# Reshaping a minibinder's interface with a Streptomycetaceae RNA-binding protein

The target was an RNA-binding protein from Streptomycetaceae, or possibly one domain of it.

Target sequence: MTDTAEWEAAKRDFPIGHPVTGRIAAVRPFGMFVALPGRPEVIAVLDAISYHPDQDPIPPEQWPGVGEEIGAVVSSHAEHNHQIKLRVG

Starting binder sequence: MRRRRRRRRLLIKILIAIIESLPSDGKDAENDSKRFKKAIKRLSIKALERIFEKMSDIHIKYYYSIEDYTEEQREKAIDYIFEIIKKLQ

Modelled complex:
């Protein structure tokens, strides 16, 4: 888990509602890990149910792959595990 | 109404994929999958979303950890998930 100083800085760099462009770091059944620019220590997650580029969530076989860029919006700051939550759509 | 049904069906599909992806020696995985499918069959979409959050938190720890995910840790995670399901029924 990101330490407190790193977490507070991440929240300042990626405020809720902020558009970000990241890169898919890993694809999992629950969603995708996204590498955010400038802060490799930050865990950012795009949950499966938050990935809805055309209004409805889409099945995992249609998700982008590792290494692809993705435009998203910061949907929340998960304080319990110091994670940036993202959404598309 | 159609979007809610589609969202529920996708969420069930995702939850099943998550539990089937947990590392195992093979013996417990099939039994856990059967128990899980039966337990979530009639849960509301709100209950399924809560289970998704808990299961994705467990998966994030496993797939980001440099430590091996032991069978004991799997058993504890599965027991915890079923405790949550029991409270939601």

The structures and binding effects described here, however plausible, were computed rather than measured.

## The surface around target Phe30 and Phe33

The first variant combined I60A and Y64F in the binder's third helix, and predicted binding was reduced. Ile60 and Tyr64 had both rested against target Phe33. Alanine removed nonpolar bulk and phenylalanine removed a hydroxyl, but the variant could not be placed reliably, so its contacts were unknown.

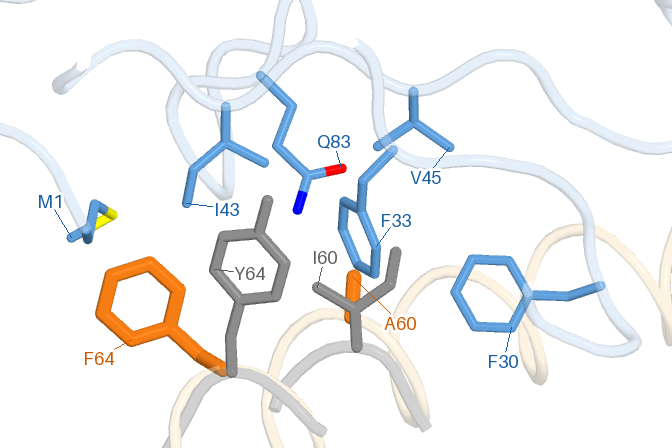
I60A and Y64F near target Phe30, Phe33, Ile43 and Val45, with old side chains gray, new ones orange and target residues blue. Here and below, any dashes link polar atoms that lie close in one sampled model; the description keeps to bonds found in a majority of the models.

Pairing I18V in helix 1 with D57E in helix 3 greatly reduced predicted binding. Ile18 had lain against target Pro29 and Phe30, while Asp57 grazed target His80 and Asn81. Valine may have been too short for its nonpolar patch, though no dependable complex emerged to check this.

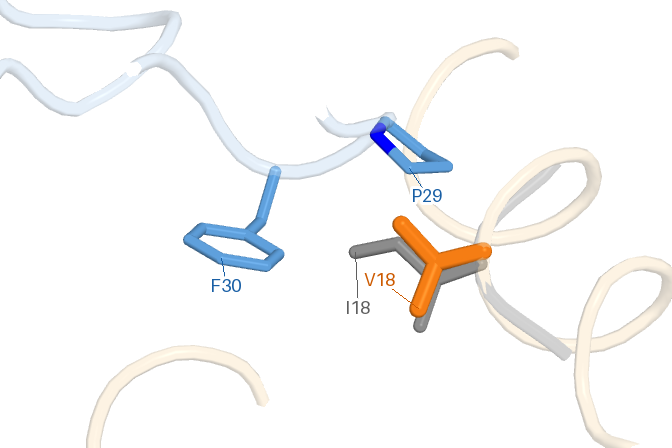
I18V, overlaid on the earlier design's pose, beside target Pro29 and Phe30.

With I18L and Y63E, predicted binding improved, and this variant became the parent sequence, the base for further replacements. Leu18 retained the contacts with target Pro29 and Phe30. In helix 3, Tyr63 had simply leaned on target Arg28, whereas Glu63 formed a salt bridge with it and also touched target Phe33. Binder Ile60 reached target Val45 too. Charge pairing was a likely contributor, although neither replacement was tested alone.

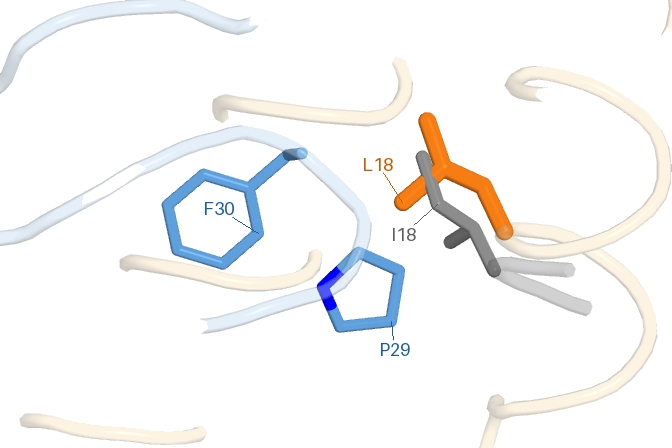
I18L beside target Pro29 and Phe30.

F52H and H59F, both in helix 3, reduced predicted binding. Phe52 had nestled among target Phe30, Asp47, Ala48 and Ile49. Histidine hydrogen-bonded to the Phe30 backbone but lost Ala48, while Phe59 kept His59's contact with target Phe30. The new bond perhaps failed to repay the loss of nonpolar surface.

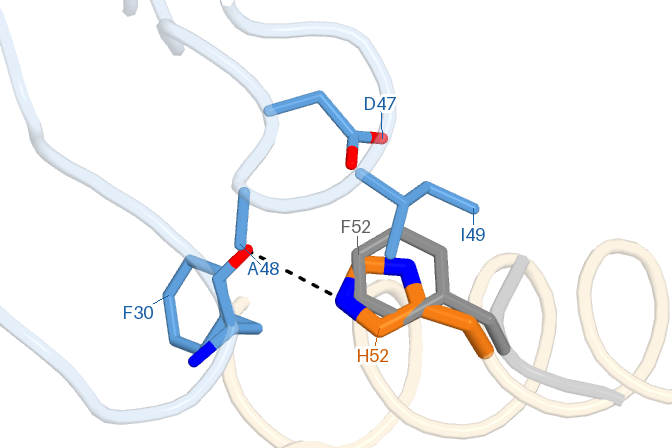
F52H among target Phe30, Asp47, Ala48 and Ile49.

Predicted binding improved with K13R in helix 1 and Y64K in helix 3, and both entered the parent sequence. Arg13 preserved a salt bridge to target Glu61, and Lys64 lay against target Phe33 and Ile43 as tyrosine had. Binder Leu10 lost touch with target Ile58. These contacts did not explain the gain.

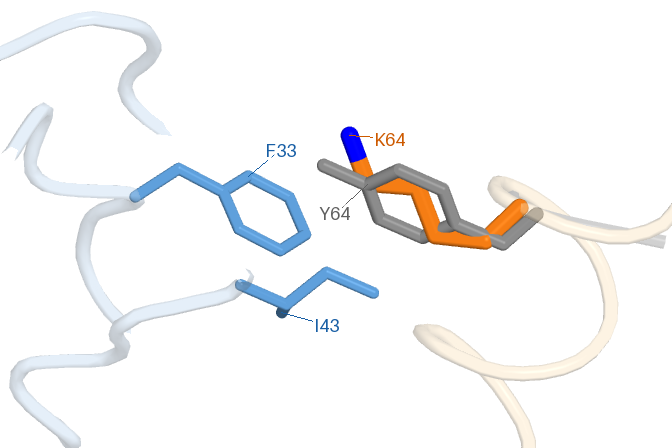
Y64K beside target Phe33 and Ile43.

The helix 1 replacements L11G and L18F sharply reduced predicted binding. Phe18 kept target Phe30 but lost Pro29, and position 11 still only brushed target Ile49. The binder shifted, separating its Phe52 from target Asp47 and its Ser56 from target Phe30. The ring may have fitted poorly, or glycine may have loosened the helix.

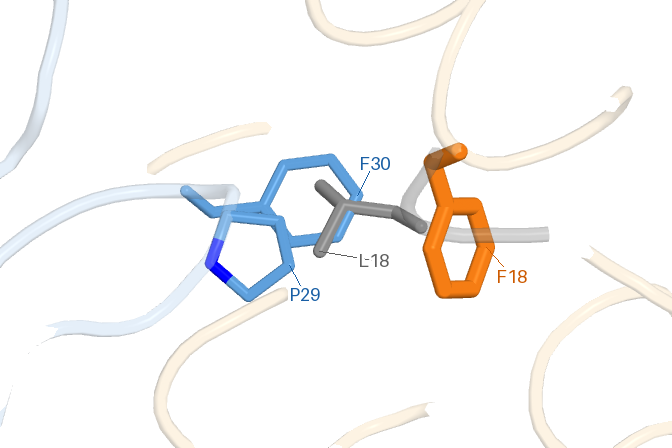
L18F near target Pro29 and Phe30.

A variant carrying I14V and F52D showed much reduced predicted binding and had no trustworthy placement. Ile14, in helix 1, had only skimmed the target, but Phe52 had been closely engaged. Aspartate there would remove the ring and put a negative charge near target Asp47, a plausible source of repulsion.

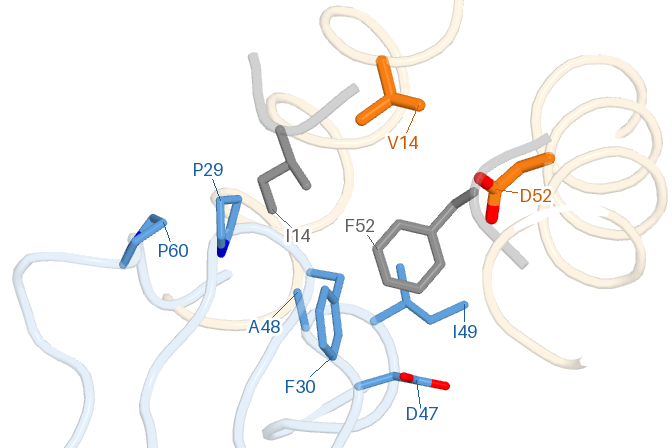
F52D and I14V, overlaid on the earlier design's pose, near target Phe30, Asp47, Ala48 and Ile49.

When R6F accompanied L18F, predicted binding was greatly reduced. Arg6, in helix 1, had formed a salt bridge with target Asp56, which phenylalanine could not do. The modelled complex was uncertain, but another setback involving Phe18 suggested that target Pro29 and Phe30 suited leucine better.

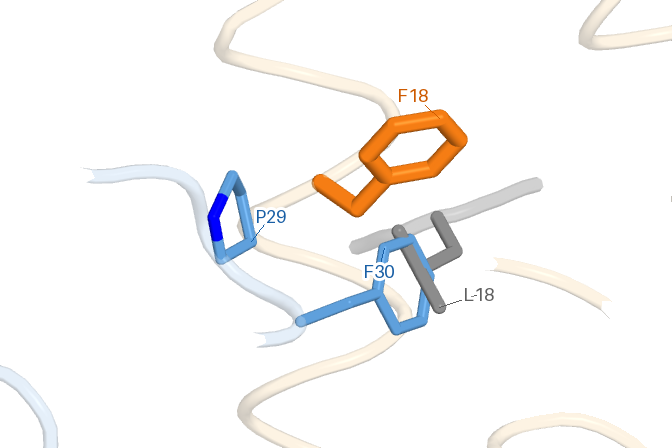
L18F with target Pro29 and Phe30.

## Target Arg28 and its neighbors

Together, I60M and E63L strongly reduced predicted binding. Methionine kept isoleucine's contacts with target Phe30, Phe33, Val45 and Gln83. Leu63 touched target Arg28, Phe30 and Phe33 but could not form the salt bridge, and binder Lys64 left target Phe33 and Ile43. Nonpolar contact seemed a poor substitute for the charge pair.

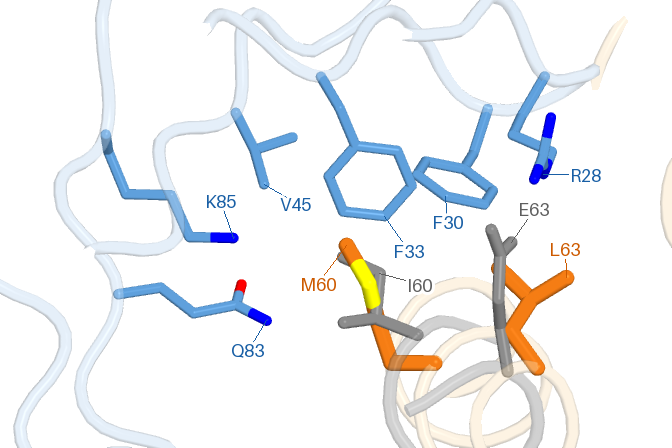
I60M and E63L near target Arg28, Phe30, Phe33, Val45 and Gln83.

R3K with E63W also reduced predicted binding by a wide margin. Binder Trp63 spread across target Ala26, Arg28 and Phe33, without the salt bridge. In helix 1, Lys3 stayed against target Asp56 but lacked arginine's hydrogen bond to the target Asp54 backbone. Either polar loss could have mattered.

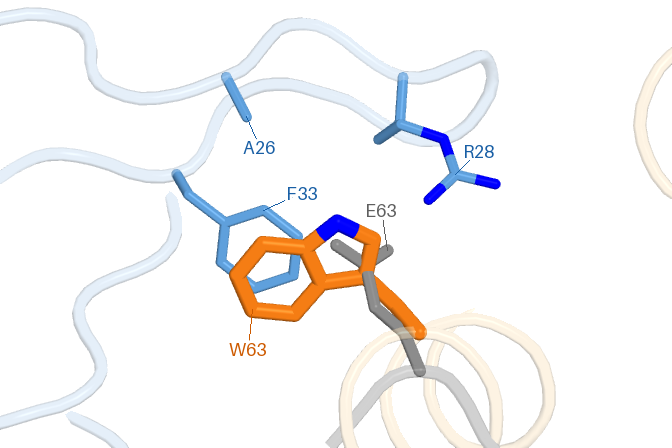
E63W beside target Ala26, Arg28 and Phe33.

## The target's Pro57 loop and the face along binder helix 3

Combining L10F in helix 1 with S56V in helix 3 improved predicted binding, and the parent sequence took on both. Leu10 had touched target Pro57 and Pro59, whereas Phe10 spanned target Ala48 and Pro57. Val56 stayed against target Phe30 but gave up serine's hydrogen bond to target Asp47. Binder Leu11 gained target Ile49, while binder Arg13 lost its salt bridge. Better nonpolar fit may have outweighed these polar losses.

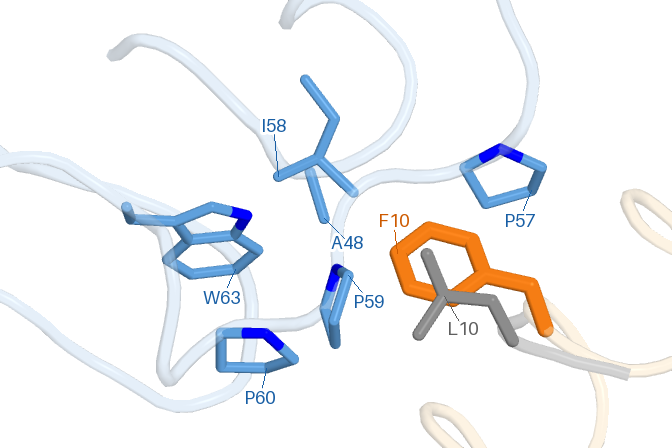
L10F near target Ala48, Pro57 and Pro59.

Predicted binding was greatly reduced by F52H with H59Y. Binder His52 kept target Asp47 and Ile49 but lost Phe30, while Tyr59 touched target Arg28 as well as Phe30. Binder Ile60 also withdrew from target Val45 and Gln83. Histidine again appeared to be an inadequate stand-in for the larger, nonpolar ring.

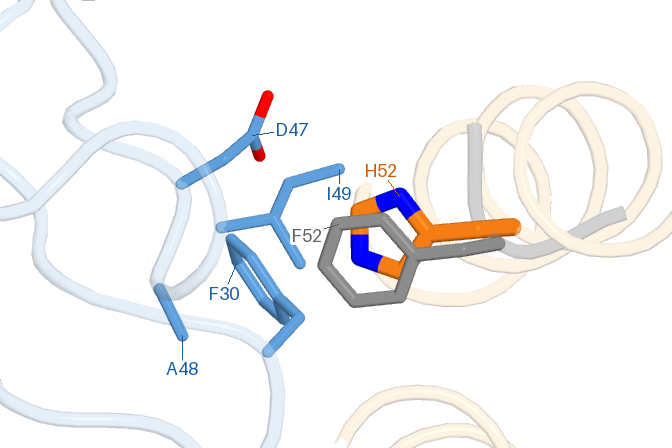
F52H near target Phe30, Asp47, Ala48 and Ile49.

The D57Y and I60A variant had far lower predicted binding. Asp57 had by now been hydrogen-bonding to target His80 and Asn81, and tyrosine merely rested against them. Ala60 retained target Phe33 but fell short of Phe30, Val45 and Gln83. Both the lost bonds and the lost bulk could have contributed.

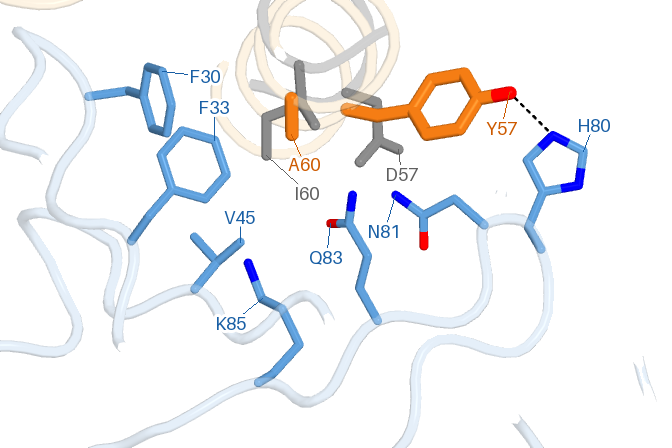
I60A and D57Y near target Phe30, Phe33, Val45, His80, Asn81 and Gln83.

R50I and H59Y left predicted binding essentially unchanged and were not kept. Position 50, in helix 3, made no lasting target contact either way. Tyr59 added target Arg28 and Pro29 to Phe30, and binder Ile60 again lost target Val45 and Gln83. That tolerance pointed to F52H as the likelier liability in its earlier pairing with H59Y.

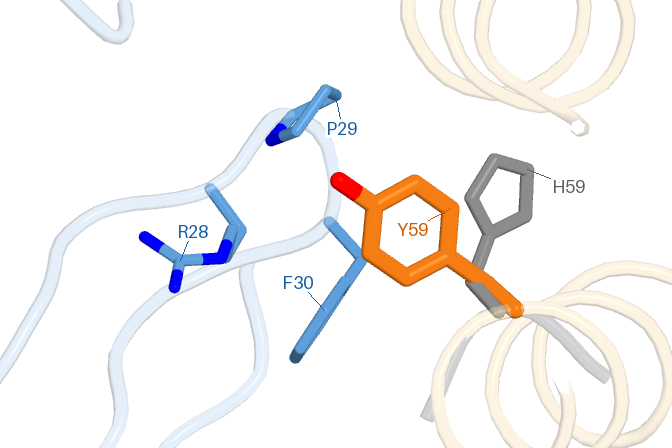
H59Y beside target Arg28, Pro29 and Phe30.

Introducing F10I and K64Q reduced predicted binding. Ile10 touched target Pro57 and Pro59, as leucine once had, and missed Ala48. Gln64 lost target Phe33 and only grazed Ile43. The longer reach of phenylalanine or lysine may have mattered, and the return of binder Arg13's salt bridge did not compensate.

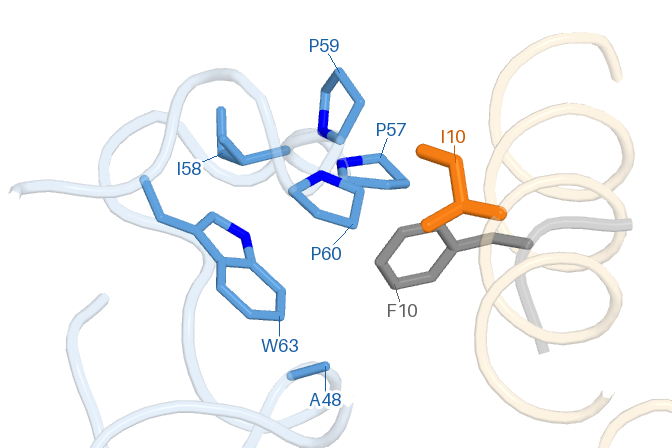
F10I near target Ala48, Pro57 and Pro59.

For R7K with E63A, predicted binding was reduced. Position 7, in helix 1, made only glancing contact with either side chain. Ala63 lost both the salt bridge to target Arg28 and the contact with target Phe33, making it the more probable cause.

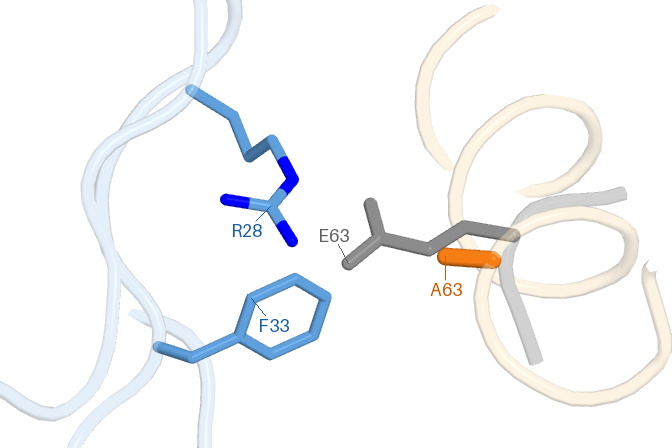
E63A near target Arg28 and Phe33.

F52H coupled with D57E brought a large reduction in predicted binding. Binder His52 again missed target Phe30. Glu57 kept a hydrogen bond to target His80 but lost the one to Asn81, suggesting that the same charge on a longer side chain fitted less well.

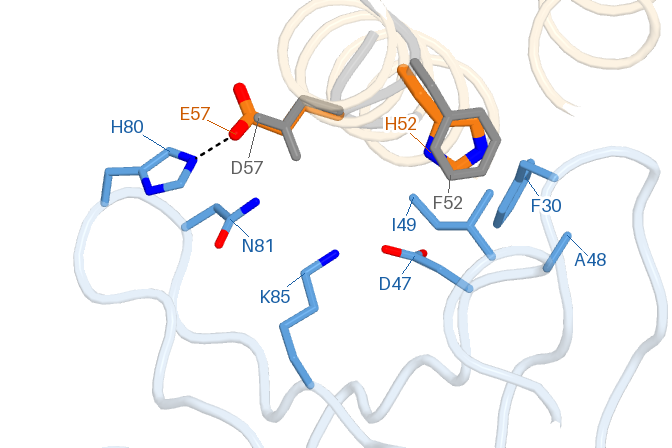
F52H and D57E near target Phe30, Asp47, Ile49, His80 and Asn81.

## The face along binder helix 1

After the replacements L11A and L18Y, predicted binding was heavily reduced, and the binder's position became uncertain. Leu11 had rested on target Ile49, and Leu18 on target Phe30. Alanine was perhaps too small for the first site, and tyrosine too bulky for the second.

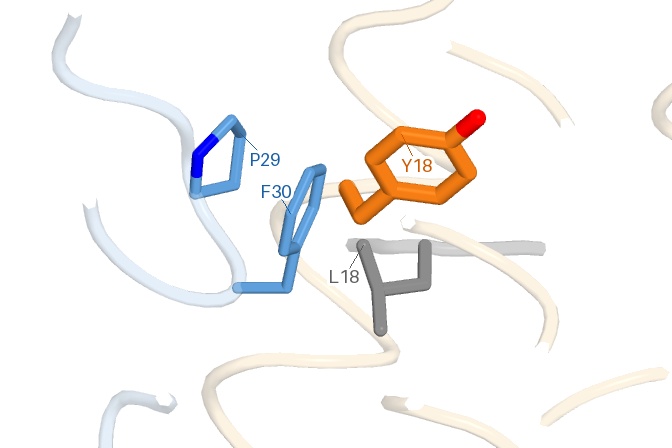
L18Y beside target Pro29 and Phe30.

Predicted binding was about unchanged with R7F and F10Y, so the parent sequence stood. Phe7 settled against target Ile49 and Pro57, which arginine had only brushed. Tyr10 kept phenylalanine's contacts and hydrogen-bonded to the target backbone at Ala48 and Ile58. Losses elsewhere may have offset this: binder Arg3 gave up its hydrogen bond, and binder Leu11 and Glu49 left target Ile49.

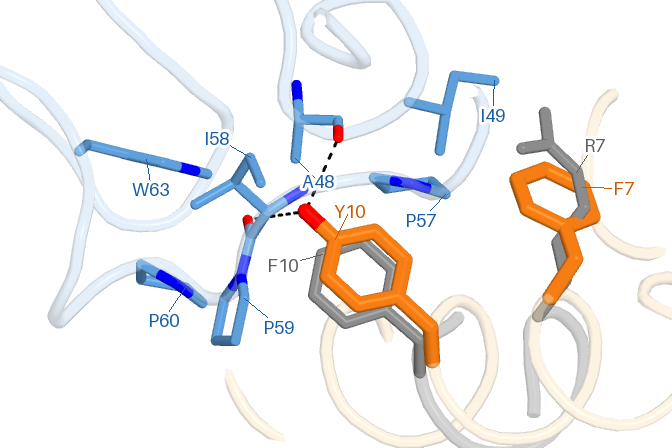
F10Y and R7F near target Ala48, Ile49, Pro57 and Ile58.

## The whole interface

The best design carried L10F, K13R, I18L, S56V, Y63E and Y64K. Its predicted binding was greatly improved over the start, and its interface was modelled with confidence.

Final binder sequence: MRRRRRRRRFLIRILIALIESLPSDGKDAENDSKRFKKAIKRLSIKALERIFEKMVDIHIKYEKSIEDYTEEQREKAIDYIFEIIKKLQ

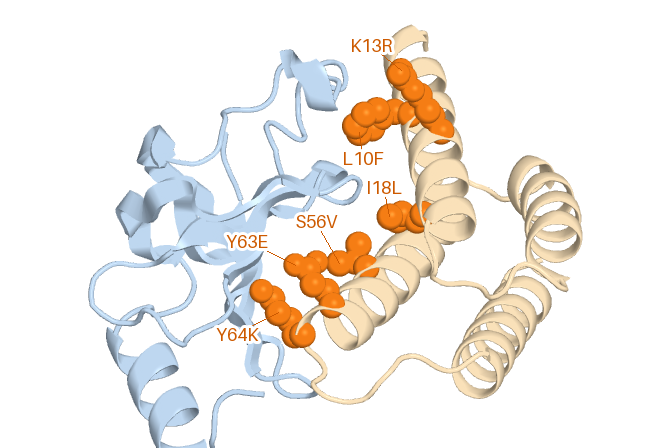
The final complex, with the target pale blue, the binder pale orange and side chains that differ from the start as orange spheres.

Because replacements came in pairs, individual preferences remained inferences. The predictions favored nonpolar side chains around target Phe30: leucine at binder position 18, phenylalanine at 52, valine at 56 and isoleucine at 60, which also reached target Phe33 and Val45. An aromatic ring at binder position 10 suited target Ala48 and Pro57, while binder Leu11 covered target Ile49 and binder Lys64 lay along target Phe33 and Ile43.

Around that center, they favored matched polar partners: binder Glu63 for target Arg28, binder Asp57 for target His80 and Asn81, and binder Arg3 and Arg6 for target Asp56. They disfavored variants with valine or an aromatic ring at binder position 18, histidine or aspartate at 52, very small residues at 11 or 60, larger ones at 57, or an uncharged residue at 63.